The target was DNA polymerase III subunit chi from Oxalobacter.

Target sequence: MTKIEFRTHIADKINYTCRWVRKAFLNAPDSRIVILSSDRNLLNRLDDALWTFSDSDFLPHAMLGDRLASRSPVLLTYDDQCEMPHHQILVNLSPAIPACYARFDRLIELVSTETADTEAGRQRYVHYRERGYALHHEMAK

Starting minibinder sequence: MTPEEQELFDLMVEDLRKKGYTVQSEPKIVVTPNPDDGTTTYMVNAMFDDKDGKLVHIRQIFIR

Predicted complex (target, then binder):
């Protein structure tokens, strides 16, 4: 059953996501991560950030559908219709419930400080709790 | 991509080819002018296969 973790009060989703991904690979170098956003502008900015956010990290990444997608430990996608090469970690940046979340071992829900995003995050939290998922919640540092 | 950016990427690809790396992606290049001395810093990033065929992100810095 998918383990669901919420990170809330995020001021900058792009910066937080880069730091979270880096920490995940430091702790488990064989991690495979899919990052989902329905906002293509946000996803493009994250793509740029992953190229440049660190002076020392070797974190290959690709957009889903790119030639390198199945070889990249980090995948970016706007499409949650669930034929993905990775099944370990799904990071959700979208306000909606990811259609594919149950196919992953872990779901990481990122919620910003923006009012609409906070409200959407609460609705997702209730959705998962009503379905019997154990939820872990932390405020972003 | 400007002709200078293409030249720098071509230099990177050839340098790494000699070391056994094979380019696998288009580059991501960040261009930062330095007003103090009139130079420009080019941070050139791309994906390569290393000698063992493992996918890696490599970065090279050029100052022009």
């Amino acid at each position: 059953m998918t383990k669901i973790e919420f990170r809330t009060h995020i001021a900058d989703k792009i910066n937080y996501t880069c730091r979270w991904v880096r920490k995940a690979f430091l702790n488990a170098p064989d991690s495979r991560i899919v990052i989902l956003s329905s906002d293509r502008n946000l996803l493009n900015r994250l793509d740029d950030a992953l190229w440049t956010f660190s002076d020392s990290d070797f974190l290959p990444h690709a957009m889903l559908g790119d030639r390198l997608a199945s070889r990249s430990p980090v995948l970016l996608t706007y499409d949650d219709q669930c034929e993905m090469p990775h099944h370990q970690i799904l990071v959700n940046l979208s306000p909606a419930i990811p259609a594919c979340y149950a196919r992953f071992d872990r779901l990481i829900e990122l919620v910003s400080t923006e009012t609409a995003d906070t409200e959407a995050g609460r609705q997702r939290y209730v959705h998962y709790r009503e379905r019997g998922y154990a939820l872990h919640h932390e405020m972003a540092k | 991509m400007t002709p200078e950016e293409q030249e720098l990427f071509d230099l990177m690809v050839e340098d790494l080819r000699k070391k056994g790396y094979t380019v696998q992606s288009e580059p991501k290049i960040v261009v930062t002018p330095n007003p103090d001395d009139g130079t420009t810093t080019y941070m050139v990033n791309a994906m390569f296969d290393d000698k063992d065929g493992k996918l890696v992100h490599i970065r090279q810095i050029f100052i022009r």

All structures and binding outcomes described here were computed rather than measured.

The first variant combined the binder mutations E4I, M43K and H57L, and predicted binding was weaker. Position 4, in the first helix, made no steady target contact with either side chain. On strand 2, lysine lost the methionine's packing against target T52, while leucine at 57, on strand 3, kept target W51 and added F58. No single mutation could be blamed, and the starting design remained the baseline.

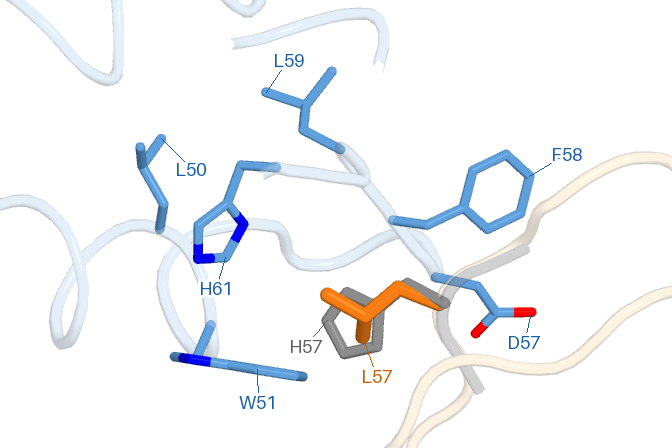
H57L is shown near target W51 and F58, with the old side chain gray, the new one orange and target residues blue. Only one of the repeated predictions is pictured each time, with dashes for its possible hydrogen bonds; the text goes by what most predictions agree on, which may be fewer bonds.

Together, Q24L, M43L and M47L were predicted to be advantageous. Loop residue 24 gave up a side-chain hydrogen bond to target R67 but kept its backbone bond there and its contact with L68. On strand 2, L43 lost target T52, and L47 lost target H61 while staying against W51, P60 and L68. Elsewhere, binder L55 traded target L68 for S72, and binder H57 gained target P60. The sheet may have settled into a better fit, although the individual effects were not separated. All three mutations entered the baseline.

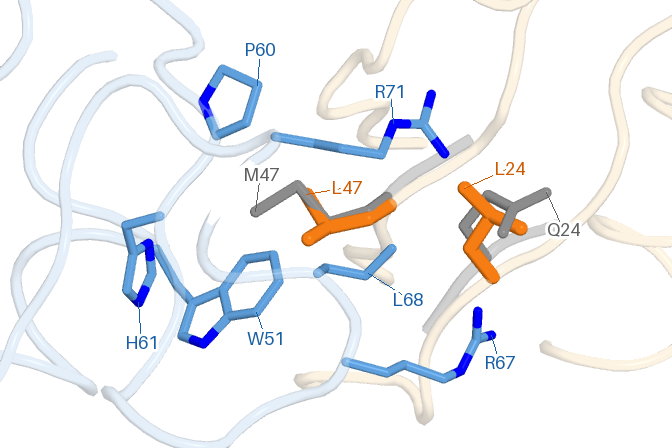
M47L and Q24L appear with target W51, P60, H61, R67 and L68.

With S25Y, L55M and H57L, predicted binding was far weaker. Loop residue S25 had only grazed target W51, whereas on strand 3, L55 had rested against target P60, R71 and S72, and H57 against target W51, F58 and P60. The variant could not be placed reliably, leaving no new contacts to interpret.

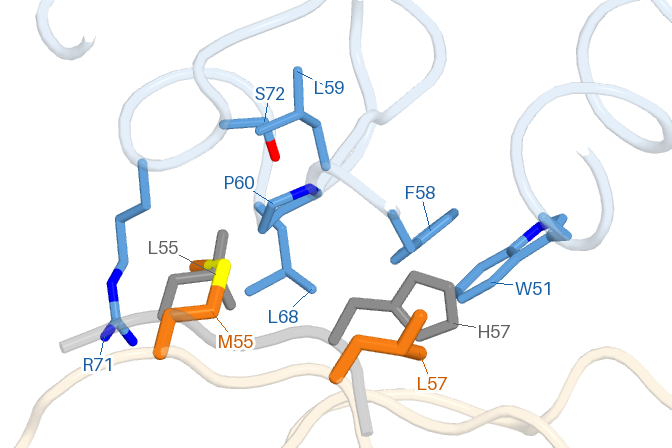
L55M and H57L are drawn among target W51, F58, P60, R71 and S72.

L55D alone was expected to hurt greatly, and it gave no dependable binding geometry. Aspartate might seem a natural partner for target R71, but the leucine had packed against that residue and P60. Putting a charge there probably sacrificed nonpolar contact and added the cost of shedding water.

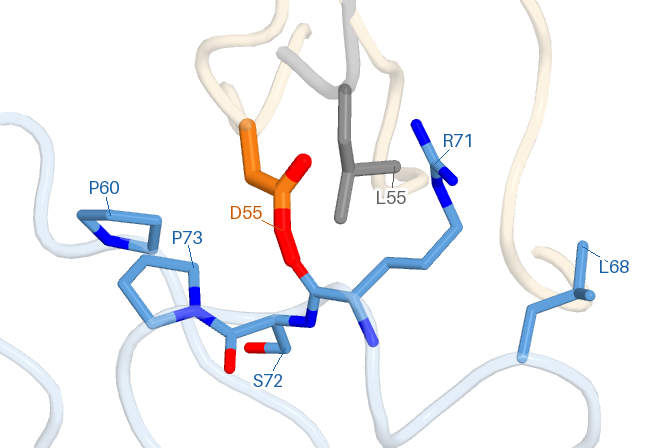
L55D is shown beside target P60, R71 and S72.

The combination of A46F, K54W and L55W was predicted to be severely damaging. Previously, A46 on strand 2 had just brushed target W51, as had K54 on strand 3 with target R71. The large aromatic rings may have crowded the interface, but without a trustworthy model of the complex this remained a guess.

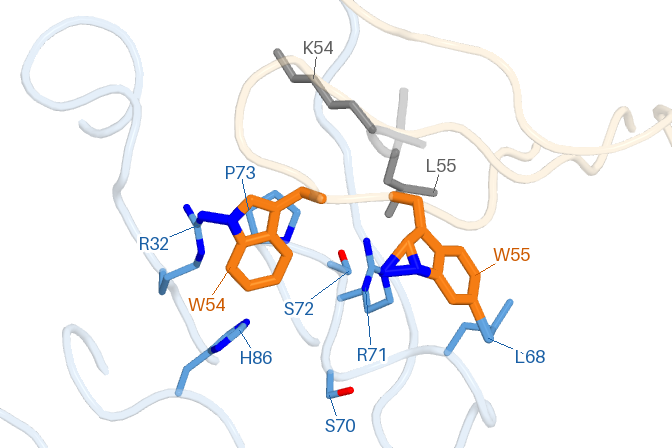
L55W and K54W appear near target L68, S70, R71 and S72.

L47A made predicted binding much weaker. Leucine had reached from strand 2 to target W51, P60 and L68, whereas alanine scarcely reached W51 and L68. Binder H57 exchanged target F58 for H61, and binder R59 gained a hydrogen bond to the backbone of target T52. These adjustments apparently could not make up for the gap left in a hydrophobic patch.

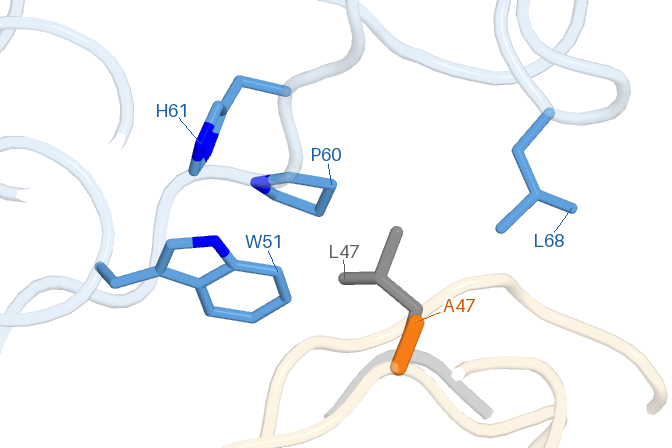
L47A is drawn with target W51, P60, H61 and L68.

L55Q was predicted to be highly damaging, and the binder's placement became uncertain. Glutamine is polar but neutral, so charge alone was unlikely to explain the earlier aspartate result. Both outcomes suggested that the site by target P60 preferred a nonpolar side chain.

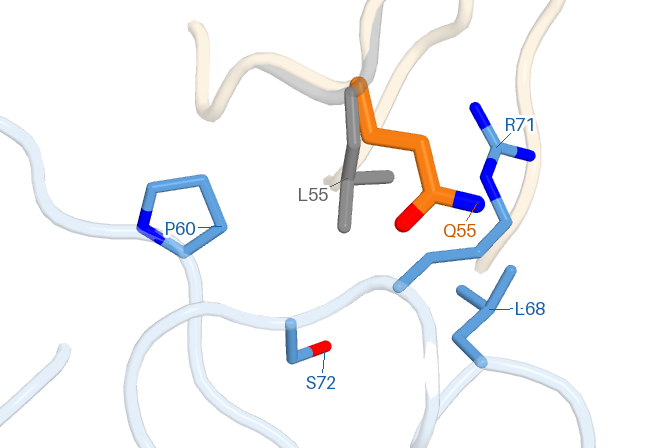
L55Q is laid onto the earlier design's pose beside target P60, L68, R71 and S72.

A variant carrying K28E, D49W and L55W was expected to hurt binding severely. In the baseline, K28 on strand 1 had formed a salt bridge with target D48, and D49 on strand 2 with target R71. The mutations removed the complementary charges and enlarged position 55. No reliable complex emerged, and any of these changes could have contributed.

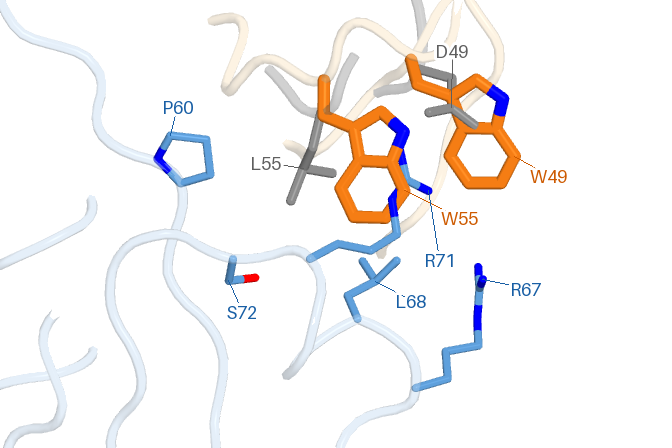
L55W and D49W are overlaid on the earlier design's pose near target P60, L68 and R71.

Predicted binding weakened with R59K. This strand 3 residue still hydrogen-bonded to the backbone of target W51 and S54 and lay against F58, but its salt bridge with target D55 disappeared. Arginine's broad guanidinium group can engage several partners at once, which probably explained why keeping the positive charge was not enough.

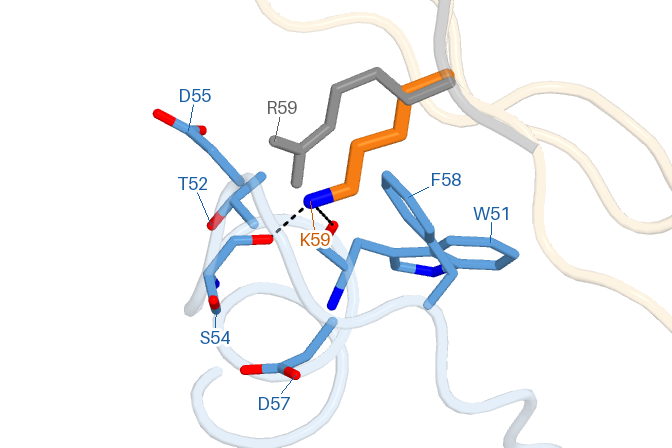
R59K is shown with target W51, S54, D55 and F58.

L24K was predicted to be damaging. The loop lost its backbone hydrogen bond to target R67 and its packing against L68, and the lysine sat close to the positively charged target R71. Binder L55 also lost target S72. Repulsion and poorer packing were both plausible causes.

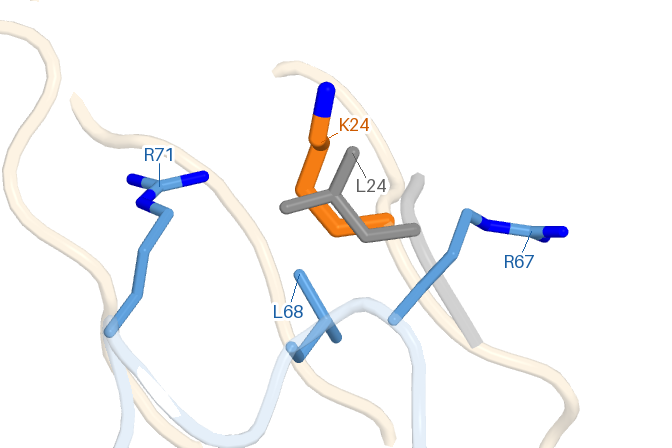
L24K appears beside target R67, L68 and R71.

H57Q was predicted to be tolerated, with binding about unchanged. Glutamine stayed against target W51 and F58, lost P60 and added a hydrogen bond to the W51 backbone. The new polar contact may have offset the lost packing. The baseline retained histidine.

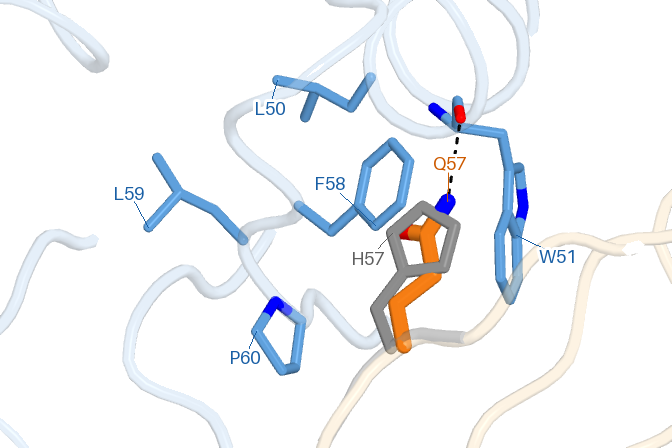
H57Q is drawn near target W51, F58 and P60.

Introducing L24I, L47W and L55F left predicted binding far weaker. The three leucines had together covered target W51, P60, L68, R71 and S72, and their replacements yielded no credible bound arrangement. Because all were still hydrophobic, shape and size probably mattered, though the responsible position was unclear.

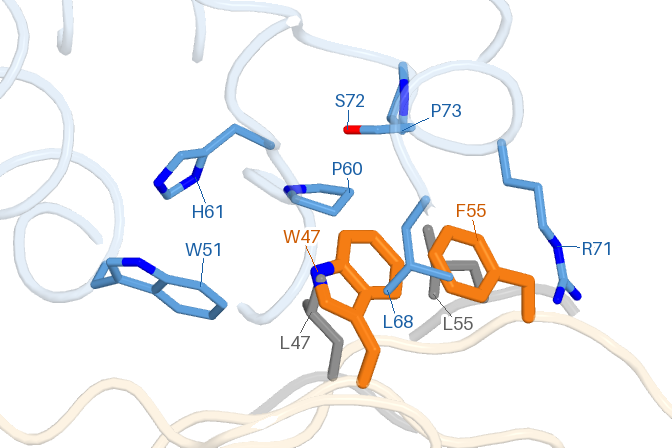
L47W and L55F are shown among target W51, P60, L68 and R71.

K54I was expected to hurt. Both lysine and isoleucine at this strand 3 position made only glancing contact with target R71, so the contacts did not explain the result.

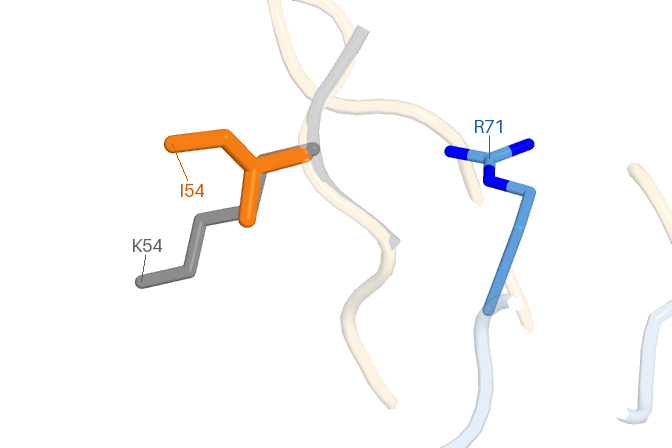
K54I appears next to target R71.

With K28F, predicted binding was stronger. This strand 1 position lost its salt bridge with target D48, but phenylalanine kept the packing against D48 and W51 and extended it to target T52. Exposed salt bridges often contribute little because water competes for both charges, so the ring's broader nonpolar contact may have been worth more. K28F was carried into the baseline.

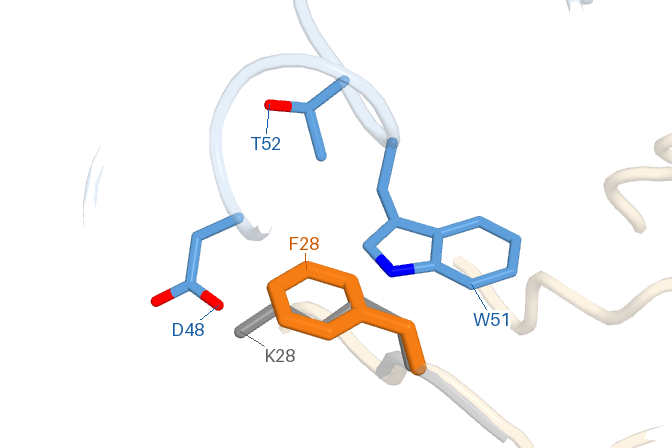
K28F is drawn with target D48, W51 and T52.

N45M, D49Q and L55F were jointly predicted to be very damaging. On strand 2, N45 had lain against target W51 and D49 had paired with target R71, a salt bridge that neutral glutamine cannot make. That loss or the ring at 55 might have mattered, but the variant's position was too uncertain to tell.

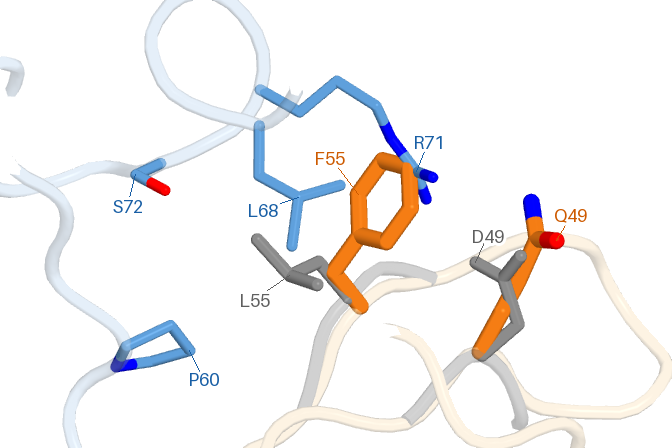
L55F and D49Q are laid onto the earlier design's pose near target P60, L68, R71 and S72.

L24W produced much weaker predicted binding. Leucine had fitted against target L68 with a backbone hydrogen bond to R67, whereas tryptophan gave no convincing complex. Its bulky indole may have been too large for the loop to sit in the same way.

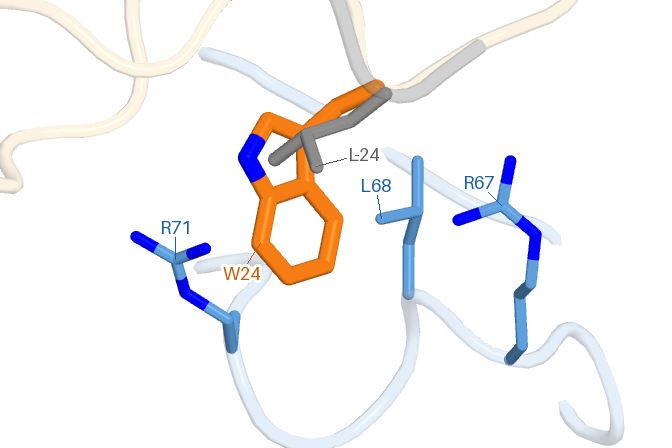
L24W is shown alongside target R67, L68 and R71.

L24K, now on the baseline containing F28, was again expected to hurt. This time the backbone hydrogen bond to target R67 survived, but lysine lay near the positive charges of both R67 and R71. Packing against target L68 was lost again, as was the contact between binder L55 and target S72. The two lysine variants therefore pointed toward repulsion or lost packing more than toward the backbone bond.

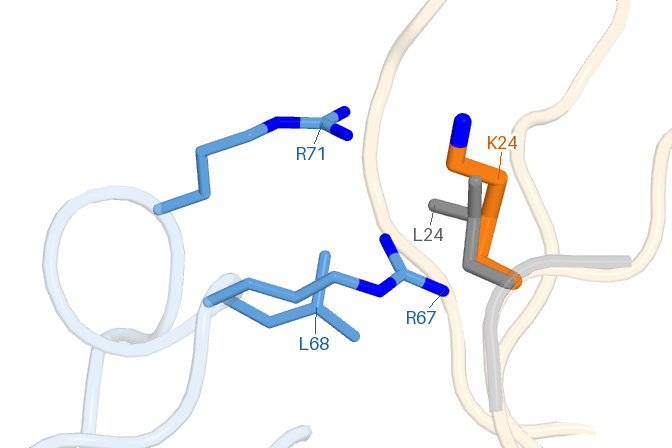
L24K is drawn near target R67, L68 and R71.

The best design overall carried Q24L, K28F, M43L and M47L. Its predicted binding was far stronger than that of the starting design, and its interface was modelled with confidence.

Final sequence: MTPEEQELFDLMVEDLRKKGYTVLSEPFIVVTPNPDDGTTTYLVNALFDDKDGKLVHIRQIFIR

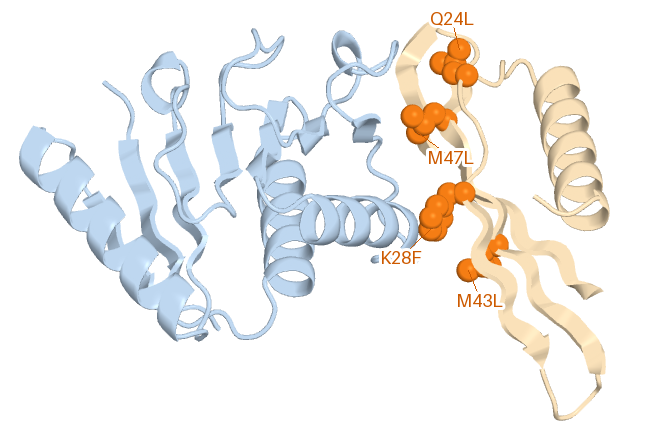
The whole final complex is shown with the target pale blue, the binder pale orange and side chains that differ from the start as orange spheres.

Against this target, the predictions favored a binder sheet covering the nonpolar surface of target W51, F58, P60 and L68. Binder positions 47 and 55 were central, and leucine suited both. Alanine at 47 and aspartate or glutamine at 55 were each predicted to be severely damaging. Aromatic replacements at either position, and methionine at 55, also fared poorly, though only tested alongside other mutations. Phenylalanine was favored at binder position 28, against target W51 and T52. At binder position 24, leucine was preferred to bulky tryptophan or to lysine, whose charge lay near the target's arginines.

Around this core, the predictions favored arginine at binder position 59, reaching both target D55 and the nearby backbone, and lysine over isoleucine at binder position 54. Position 57 accepted histidine or glutamine. The best design also kept binder N45 against target W51, and both the salt bridge from binder D49 and the backbone hydrogen bond from binder G53 to target R71, although none of these was tested alone.